Biochemist: The target is a sugar 3,4-ketoisomerase QdtA cupin domain-containing protein from an Actinomycetota bacterium.

Target sequence: MTDSKSAMPSWARVITEADGLLGVSEFTDMPFVPQRFFWLSAIKGDAIRADHAHRTCHQMLICLAGSLTATITDIDRNVVEHTMSVGTTIHLAPQNWLELSAFSKDAVLGVLASEPYDQSEYITERSEFFGLAS

Starting minibinder: QSEEEAEEIIITLRQLHELVLAQNEGGQIDVYVDKQGRFVVELPNDPTLYIIDAADLDDFEGETYDQRITRNMMKVMAVMLAALRAKQ

A model of the two together, with the target as the first chain:
């Protein structure tokens, strides 16, 4: 569980070139149509961001610069920590609790989302989140 | 007639790049597709809705609506990332 898998989703890949990295995601392979994109930058290193789950929204998390930690907890209380560095991409499926932490000074996290912002599909209480387990 | 509200401004992708470059501190910049299929950008502490000019977006024959949205979201994201990288 402490072994962070640096696995790219099957629909995204990173290609190393002589002068840099090329990230590629074919739109026919994406599991959702992106309806929203946002990013976080210049986040204080001791801040915790996200700290919620989504009922229905899919997200693709992409580390665009620096580093951060994404801690993902499912409804059965299984926890996985991902150390994200440039190019690290995570598909966050619905009904997973996300915490973002340990932002480096230059960290930039981009997020593609399958739905526009809708507060009603957020879950911000852990007791409610774990109540989804059937 | 006030259906458009003074808070909507049509911008090019070049202007989007300039807007992202001009952002001072950290925060959240949001791009989303509205019910009319337009790409809308919202900036921190700015009530203006910036609408990406459809002329700057791709409309390739043979693509479905979803493929077009996905392609154009990636195009908009690439412009914003280029500006972000230029800021360091």
């Amino acid at each position: 569980m402490t072994d962070s898998k640096s696995a790219m989703p099957s629909w995204a890949r990173v290609i190393t070139e002589a002068d840099g990295l090329l990230g590629v995601s074919e739109f026919t392979d994406m599991p959702f149509v992106p309806q929203r994109f946002f990013w976080l930058s210049a986040i204080k290193g001791d801040a915790i961001r996200a700290d919620h789950a989504h009922r229905t929204c899919h997200q693709m998390l992409i580390c665009l610069a620096g580093s951060l930690t994404a801690t993902i907890t499912d409804i059965d209380r299984n926890v996985v920590e991902h150390t994200m560095s440039v190019g690290t991409t995570i598909h966050l499926a619905p009904q997973n609790w996300l915490e973002l932490s340990a932002f480096s000074k230059d960290a930039v996290l981009g997020v593609l989302a399958s739905e526009p912002y809708d507060q009603s599909e957020y879950i911000t209480e852990r007791s409610e989140f774990f109540g989804l387990a059937s | 007639q006030s259906e458009e509200e003074a808070e909507e401004i049509i911008i090019t992708l070049r202007q989007l790049h300039e807007l992202v470059l001009a952002q001072n501190e950290g925060g959240q910049i949001d791009v989303y597709v509205d019910k009319q299929g337009r790409f809308v950008v919202e900036l921190p502490n700015d009530p203006t809705l910036y609408i990406i000019d459809a002329a700057d977006l791709d409309d390739f024959e043979g693509e479905t609506y979803d493929q077009r949205i996905t392609r154009n979201m990636m195009k908009v994201m690439a412009v914003m990332l280029a500006a972000l990288r230029a800021k360091q």

Structural biologist: All structures and changes in binding discussed here are computed predictions, not laboratory measurements.

Biochemist: What happens with I29V and I69E in the binder?

Structural biologist: The design is predicted to bind worse. Originally, I29 in the binder's second strand shares a backbone hydrogen bond with target W39 and packs against it, while I69 in its second helix meets target V33. The new design has no reliable placement. Lost hydrophobic contact is a plausible cause, but either replacement could be responsible.

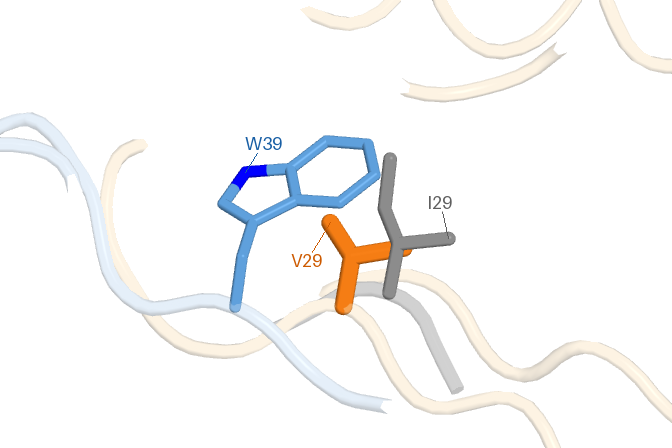
Binder I29V beside target W39, with the old side chain gray, the new one orange and the target blue. In every panel, a dashed line is a polar contact in that particular model; the discussion ignores those that don't recur across predictions.

Biochemist: What about Q28M with M73A?

Structural biologist: That pair is expected to reduce affinity. Binder Q28 lies against target F38, and M73 reaches from the second helix across target P34, Q35 and R36. Alanine probably cannot cover that stretch, though the new arrangement is too uncertain to tell.

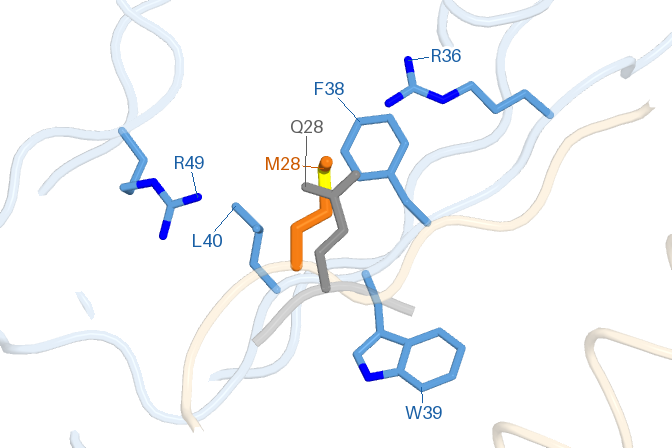
Binder Q28M with target R36, F38, W39, L40 and R49.

Biochemist: And G26A, V33G and R71S?

Structural biologist: They are predicted to be harmful. Binder G26 and R71 only graze the target, whereas binder V33 both packs against target Q35 and bonds to its backbone. No dependable pose emerges, so it is only an inference that flexible glycine loosens the strand.

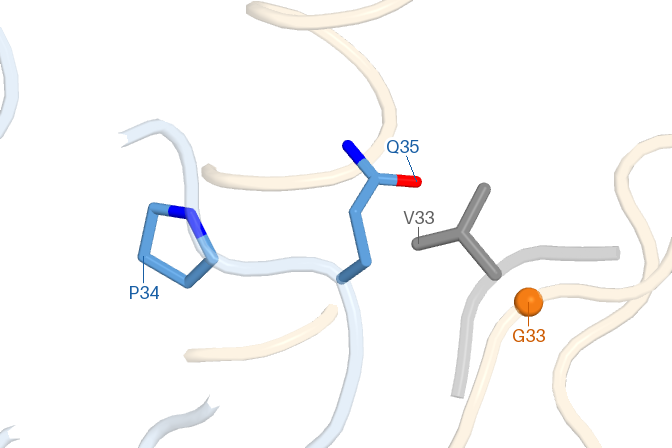
Binder V33G near target P34 and Q35.

Biochemist: How do I29T, V33M, M74S and L84V fare?

Structural biologist: They are predicted to be harmless, but bring no gain and are not kept. Binder T29, branched like isoleucine, retains both interactions with target W39, and V84 still meets target W39 and V108. Binder M33 loses the bond to target Q35, and S74 leaves target L112. Some packing elsewhere also goes, perhaps offset by a new hydrogen bond from binder Q88 to the backbone of target D106.

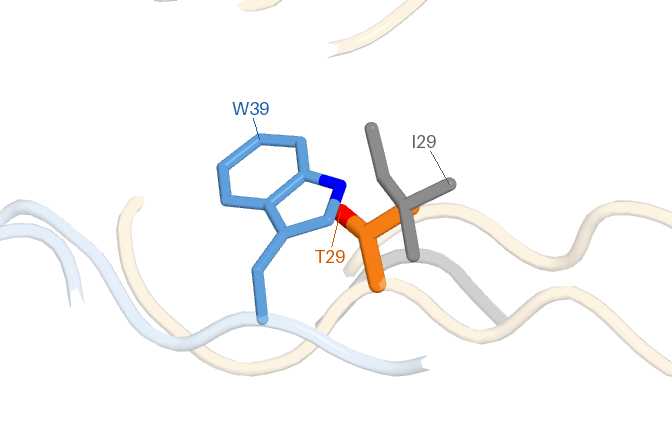
Binder I29T next to target W39.

Biochemist: What do I29M and Q67R do?

Structural biologist: Predicted affinity is about the same, so the starting sequence remains the best design so far. Binder M29 preserves the backbone bond and packing with target W39, suggesting some latitude in side chain shape. Binder position 67, previously without a steady contact, merely brushes target F27 and T28.

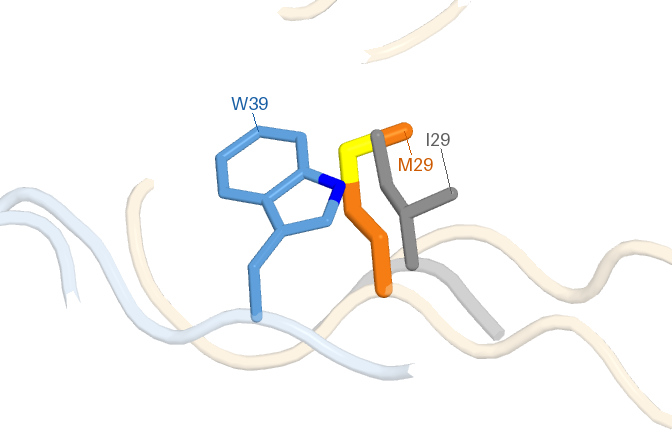
Binder I29M next to target W39.

Biochemist: What about V20I, D30I, E63K and L84I?

Structural biologist: This design is predicted to bind worse, and cannot be placed with confidence. Binder D30 normally lies against target R36 and F38 and forms a salt bridge with the arginine, which isoleucine cannot do. That is a reasonable suspect, but binder V20 and L84 both touch target W39 and change too. Binder E63 has no lasting contact.

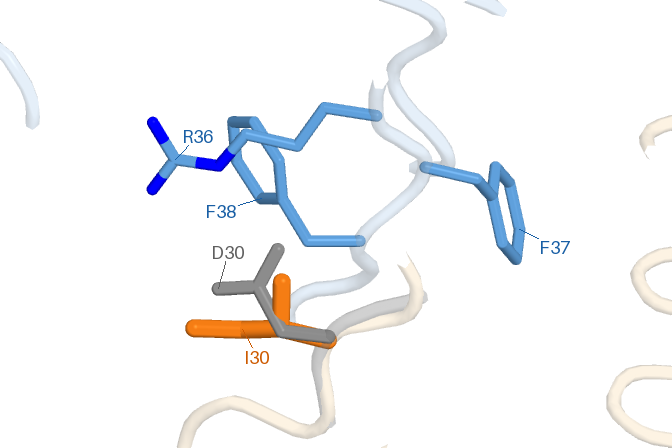
Binder D30I with target R36, F37 and F38.

Biochemist: And V31S with L84D?

Structural biologist: These are expected to reduce affinity. Binder V31 rests on target F37, and binder L84 on target W39 and V108. Polar or charged groups would probably pay to shed water against those surfaces, although there is no trustworthy pose to confirm it.

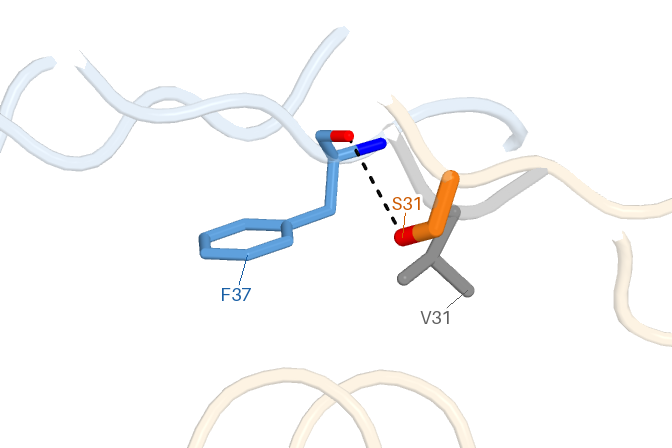
Binder V31S beside target F37.

Biochemist: What does M74A do alone?

Structural biologist: It is expected to enhance affinity, giving the best design so far. This position in the binder's second helix trades contact with target L112 for packing against target F27. Alanine favors helices, and its methyl group may suit the aromatic ring better than the earlier serine, which hardly touches it.

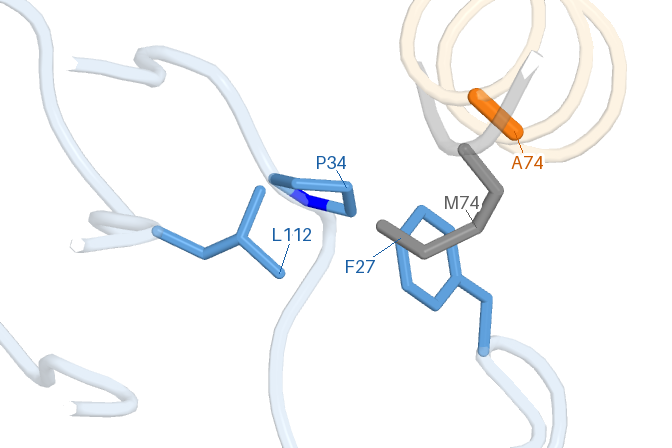
Binder M74A with target F27, P34 and L112.

Biochemist: Building on that, what about V33A and M77A?

Structural biologist: The pair is predicted to be harmful. Binder A33 loses its backbone bond and packing with target Q35. In the second helix, M77 spans target F27, F37 and L112, while alanine reaches only F37. Either loss could contribute.

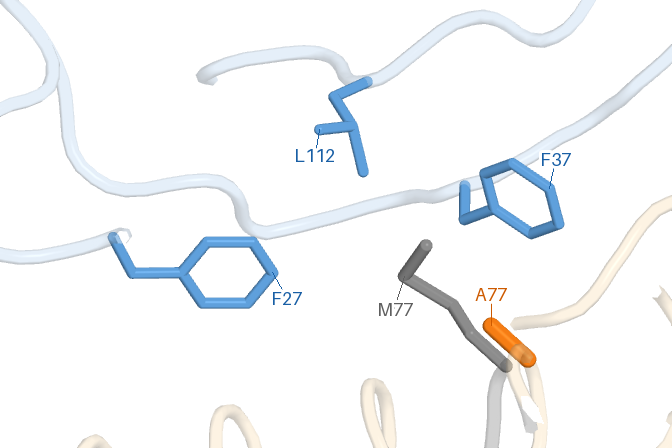
Binder M77A with target F27, F37 and L112.

Biochemist: And A78G by itself?

Structural biologist: It is predicted to be harmless, with no advantage, so alanine stays. Neither residue at this spot in the binder's second helix makes a steady target contact.

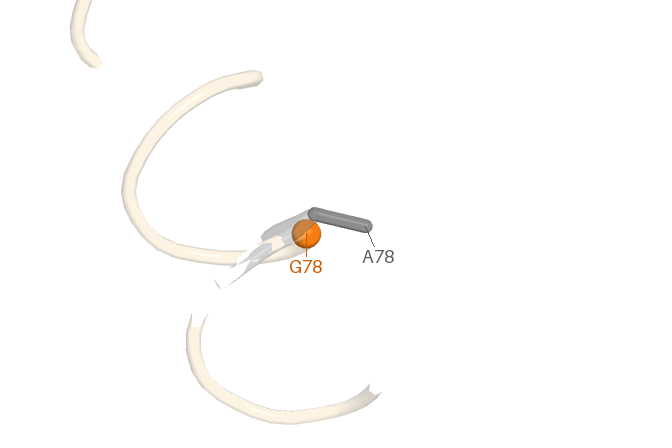
Binder A78G, with no target residue close enough to draw.

Biochemist: How about E25S and Q28L?

Structural biologist: The design is predicted to bind better, and both are carried forward. Binder loop position 25 has no stable contact either way. Binder L28 keeps glutamine's contact with target F38 but drops that with target L40. Leucine may suit the ring better, though the contacts do not clearly explain the gain.

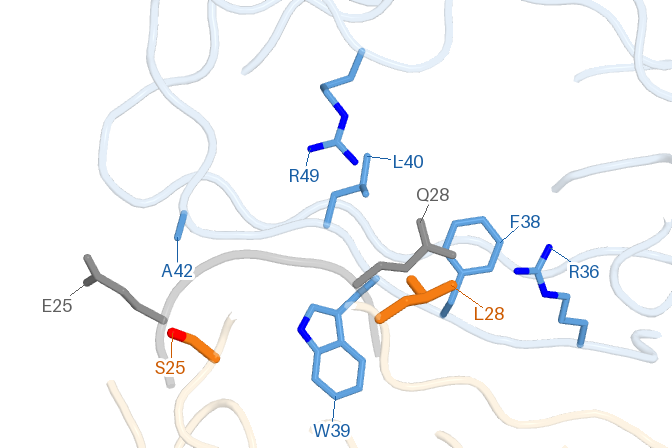
Binder Q28L and E25S amid target residues including F38, L40 and A42.

Biochemist: What happens with V20I and M77V?

Structural biologist: Together they are predicted to be helpful, and both stay. I20, in the binder's first helix, still packs against target W39. Binder V77 keeps target F37 but gives up F27 and L112. Alanine loses those same contacts in a design that fares worse, so contacts alone do not explain this result.

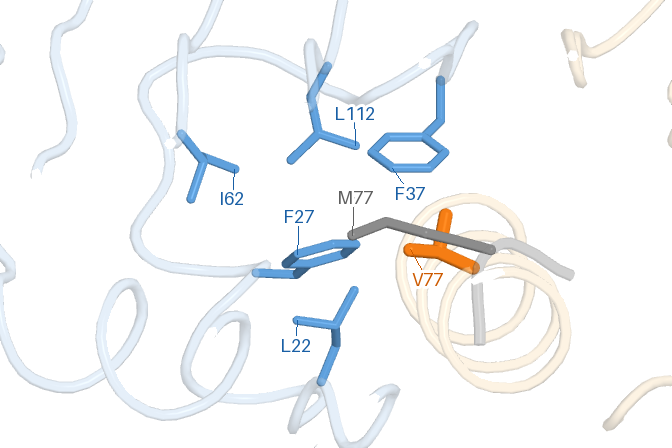
Binder M77V with target L22, F27, F37, I62 and L112.

Biochemist: And Y32W, F60Y and L81I?

Structural biologist: This set is expected to enhance affinity and becomes the best design so far. Binder W32 stays against target R36 while losing target P116, and binder I81 switches from target F37 to L64. Binder V77 now reaches target F27, while loop position 60 stays uninvolved. A broader ring against arginine or a better seated helix could each help.

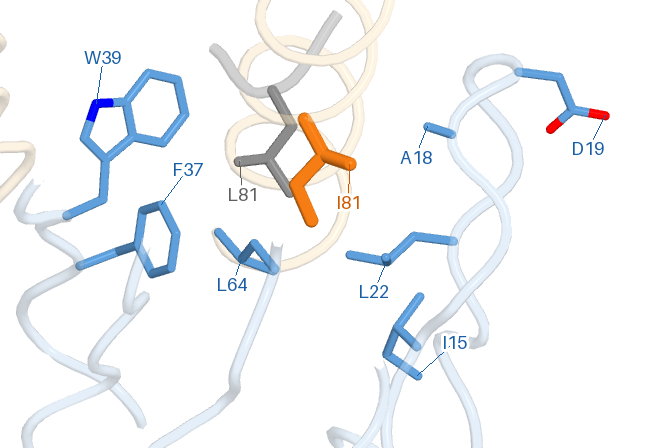
Binder L81I amid target residues including I15, F37, W39 and L64.

Biochemist: What about V33N, A78L, L84Y and R85Y?

Structural biologist: That design is predicted to bind far worse. Binder N33 keeps the backbone bond to target Q35 without the packing, and L78 makes no steady contact. Binder Y84 exchanges target L64 for S41, while Y85 leaves target A18 and bonds to the backbone of target L64. Binder V77 and I81 also lose target F27 and L64, respectively, suggesting that the added bulk unsettles the helix.

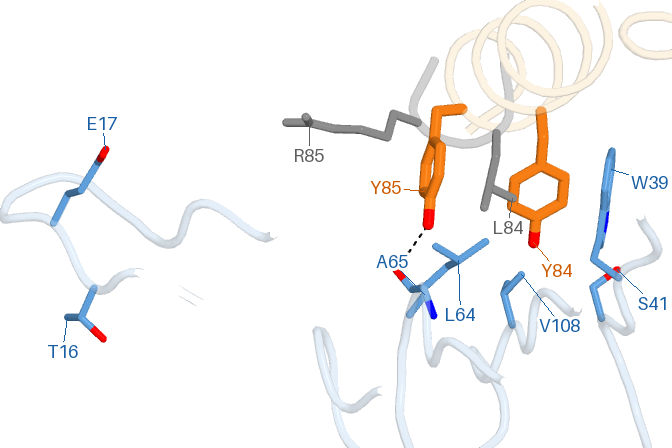
Binder L84Y and R85Y amid target residues including W39, S41, L64 and V108.

Biochemist: How do I20S, N24V, G26K and A78G fare?

Structural biologist: They are predicted to be helpful, and all are kept. Unlike asparagine, binder V24 packs against target W39, and both it and binder Q23 gain backbone hydrogen bonds to target S41. Binder S20 still meets W39, K26 only skims target A42, and G78 stays out of contact. Binder M73 gains target F27 as L28 loses target F38. Closer engagement of the first helix is a plausible explanation, particularly since A78G alone is neutral.

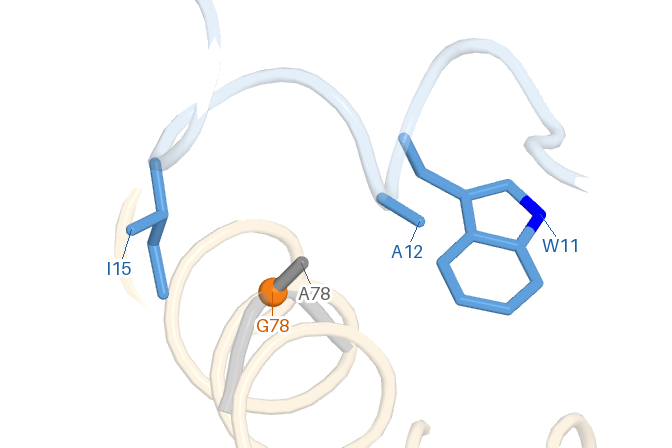
Binder A78G with target W11, A12 and I15, the old binder overlaid on the new pose.

Biochemist: What about I29Q with L84Y?

Structural biologist: The pair is expected to reduce affinity. Binder Q29 loses its backbone bond and close packing with target W39, and Y84 trades target L64 for A65. The binder shifts, gaining packing between its V31 and target F37, but its S20 leaves W39 and its Q23 and V24 lose their bonds to target S41. Both designs containing Y84 fare worse, though neither isolates it.

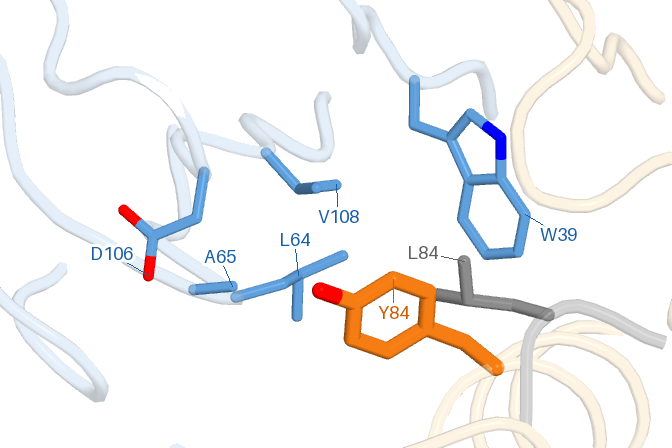
Binder L84Y with target W39, L64, A65, D106 and V108.

Biochemist: And G27I?

Structural biologist: It is predicted to be harmful. This binder loop position keeps its backbone pairing with target S41 but loses a further hydrogen bond to it. Binder Q23 also releases S41, and S20 leaves target W39. New contacts from binder K26 to S41 and from L28 to target F38 apparently do not compensate. Glycine may allow a loop shape that isoleucine resists.

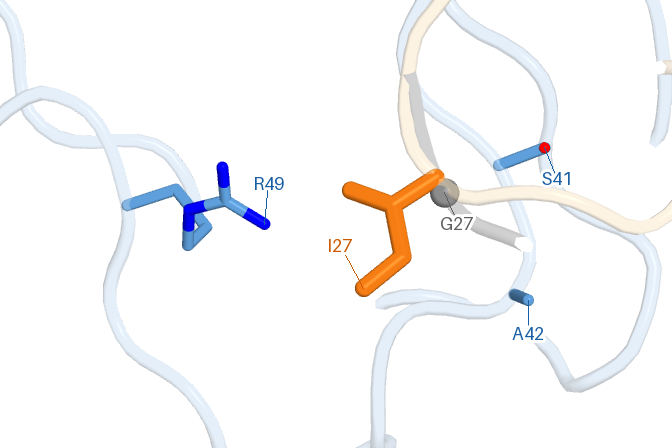
Binder G27I near target S41, A42 and R49.

Biochemist: Which design is best overall?

Structural biologist: The one carrying V20S, N24V, E25S, G26K, Q28L, Y32W, F60Y, M74A, M77V, A78G and L81I. It is predicted to bind far better than the start, with a confidently modelled interface.

Final sequence: QSEEEAEEIIITLRQLHELSLAQVSKGLIDVWVDKQGRFVVELPNDPTLYIIDAADLDDYEGETYDQRITRNMAKVVGVMIAALRAKQ

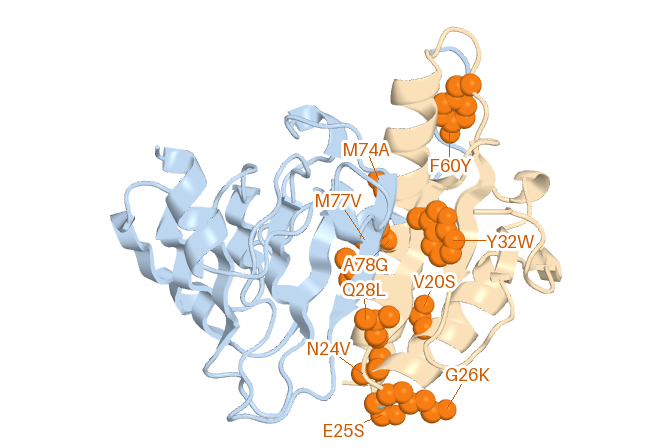
The final complex, with the target pale blue, the binder pale orange and side chains that differ from the start as orange spheres.

Biochemist: So what does this target want from a binder?

Structural biologist: The predictions favor backbone pairing along the target's strand, with binder G27, I29, V31 and V33 bonding to target S41, W39, F37 and Q35, respectively. Target R36 is met by an acid at binder position 30 and an aromatic ring at 32. From the first helix, hydrophobic V24 covers target W39 and joins Q23 in bonding to target S41.

On the binder's second helix, they favor mostly nonpolar side chains of modest size: A74 and V77 against target F27, and I81 and L84 against target L64. Longer methionines cover broader patches, with binder M73 across target P34 to R36 and M80 on target F37 and W39.

The clearest thing to avoid is isoleucine in place of binder G27. With less certainty, because the replacements come in groups, the predictions also disfavor removing the binder's D30 charge, shrinking its V33 or M73, making position 31 polar, and putting aspartate or tyrosine at 84.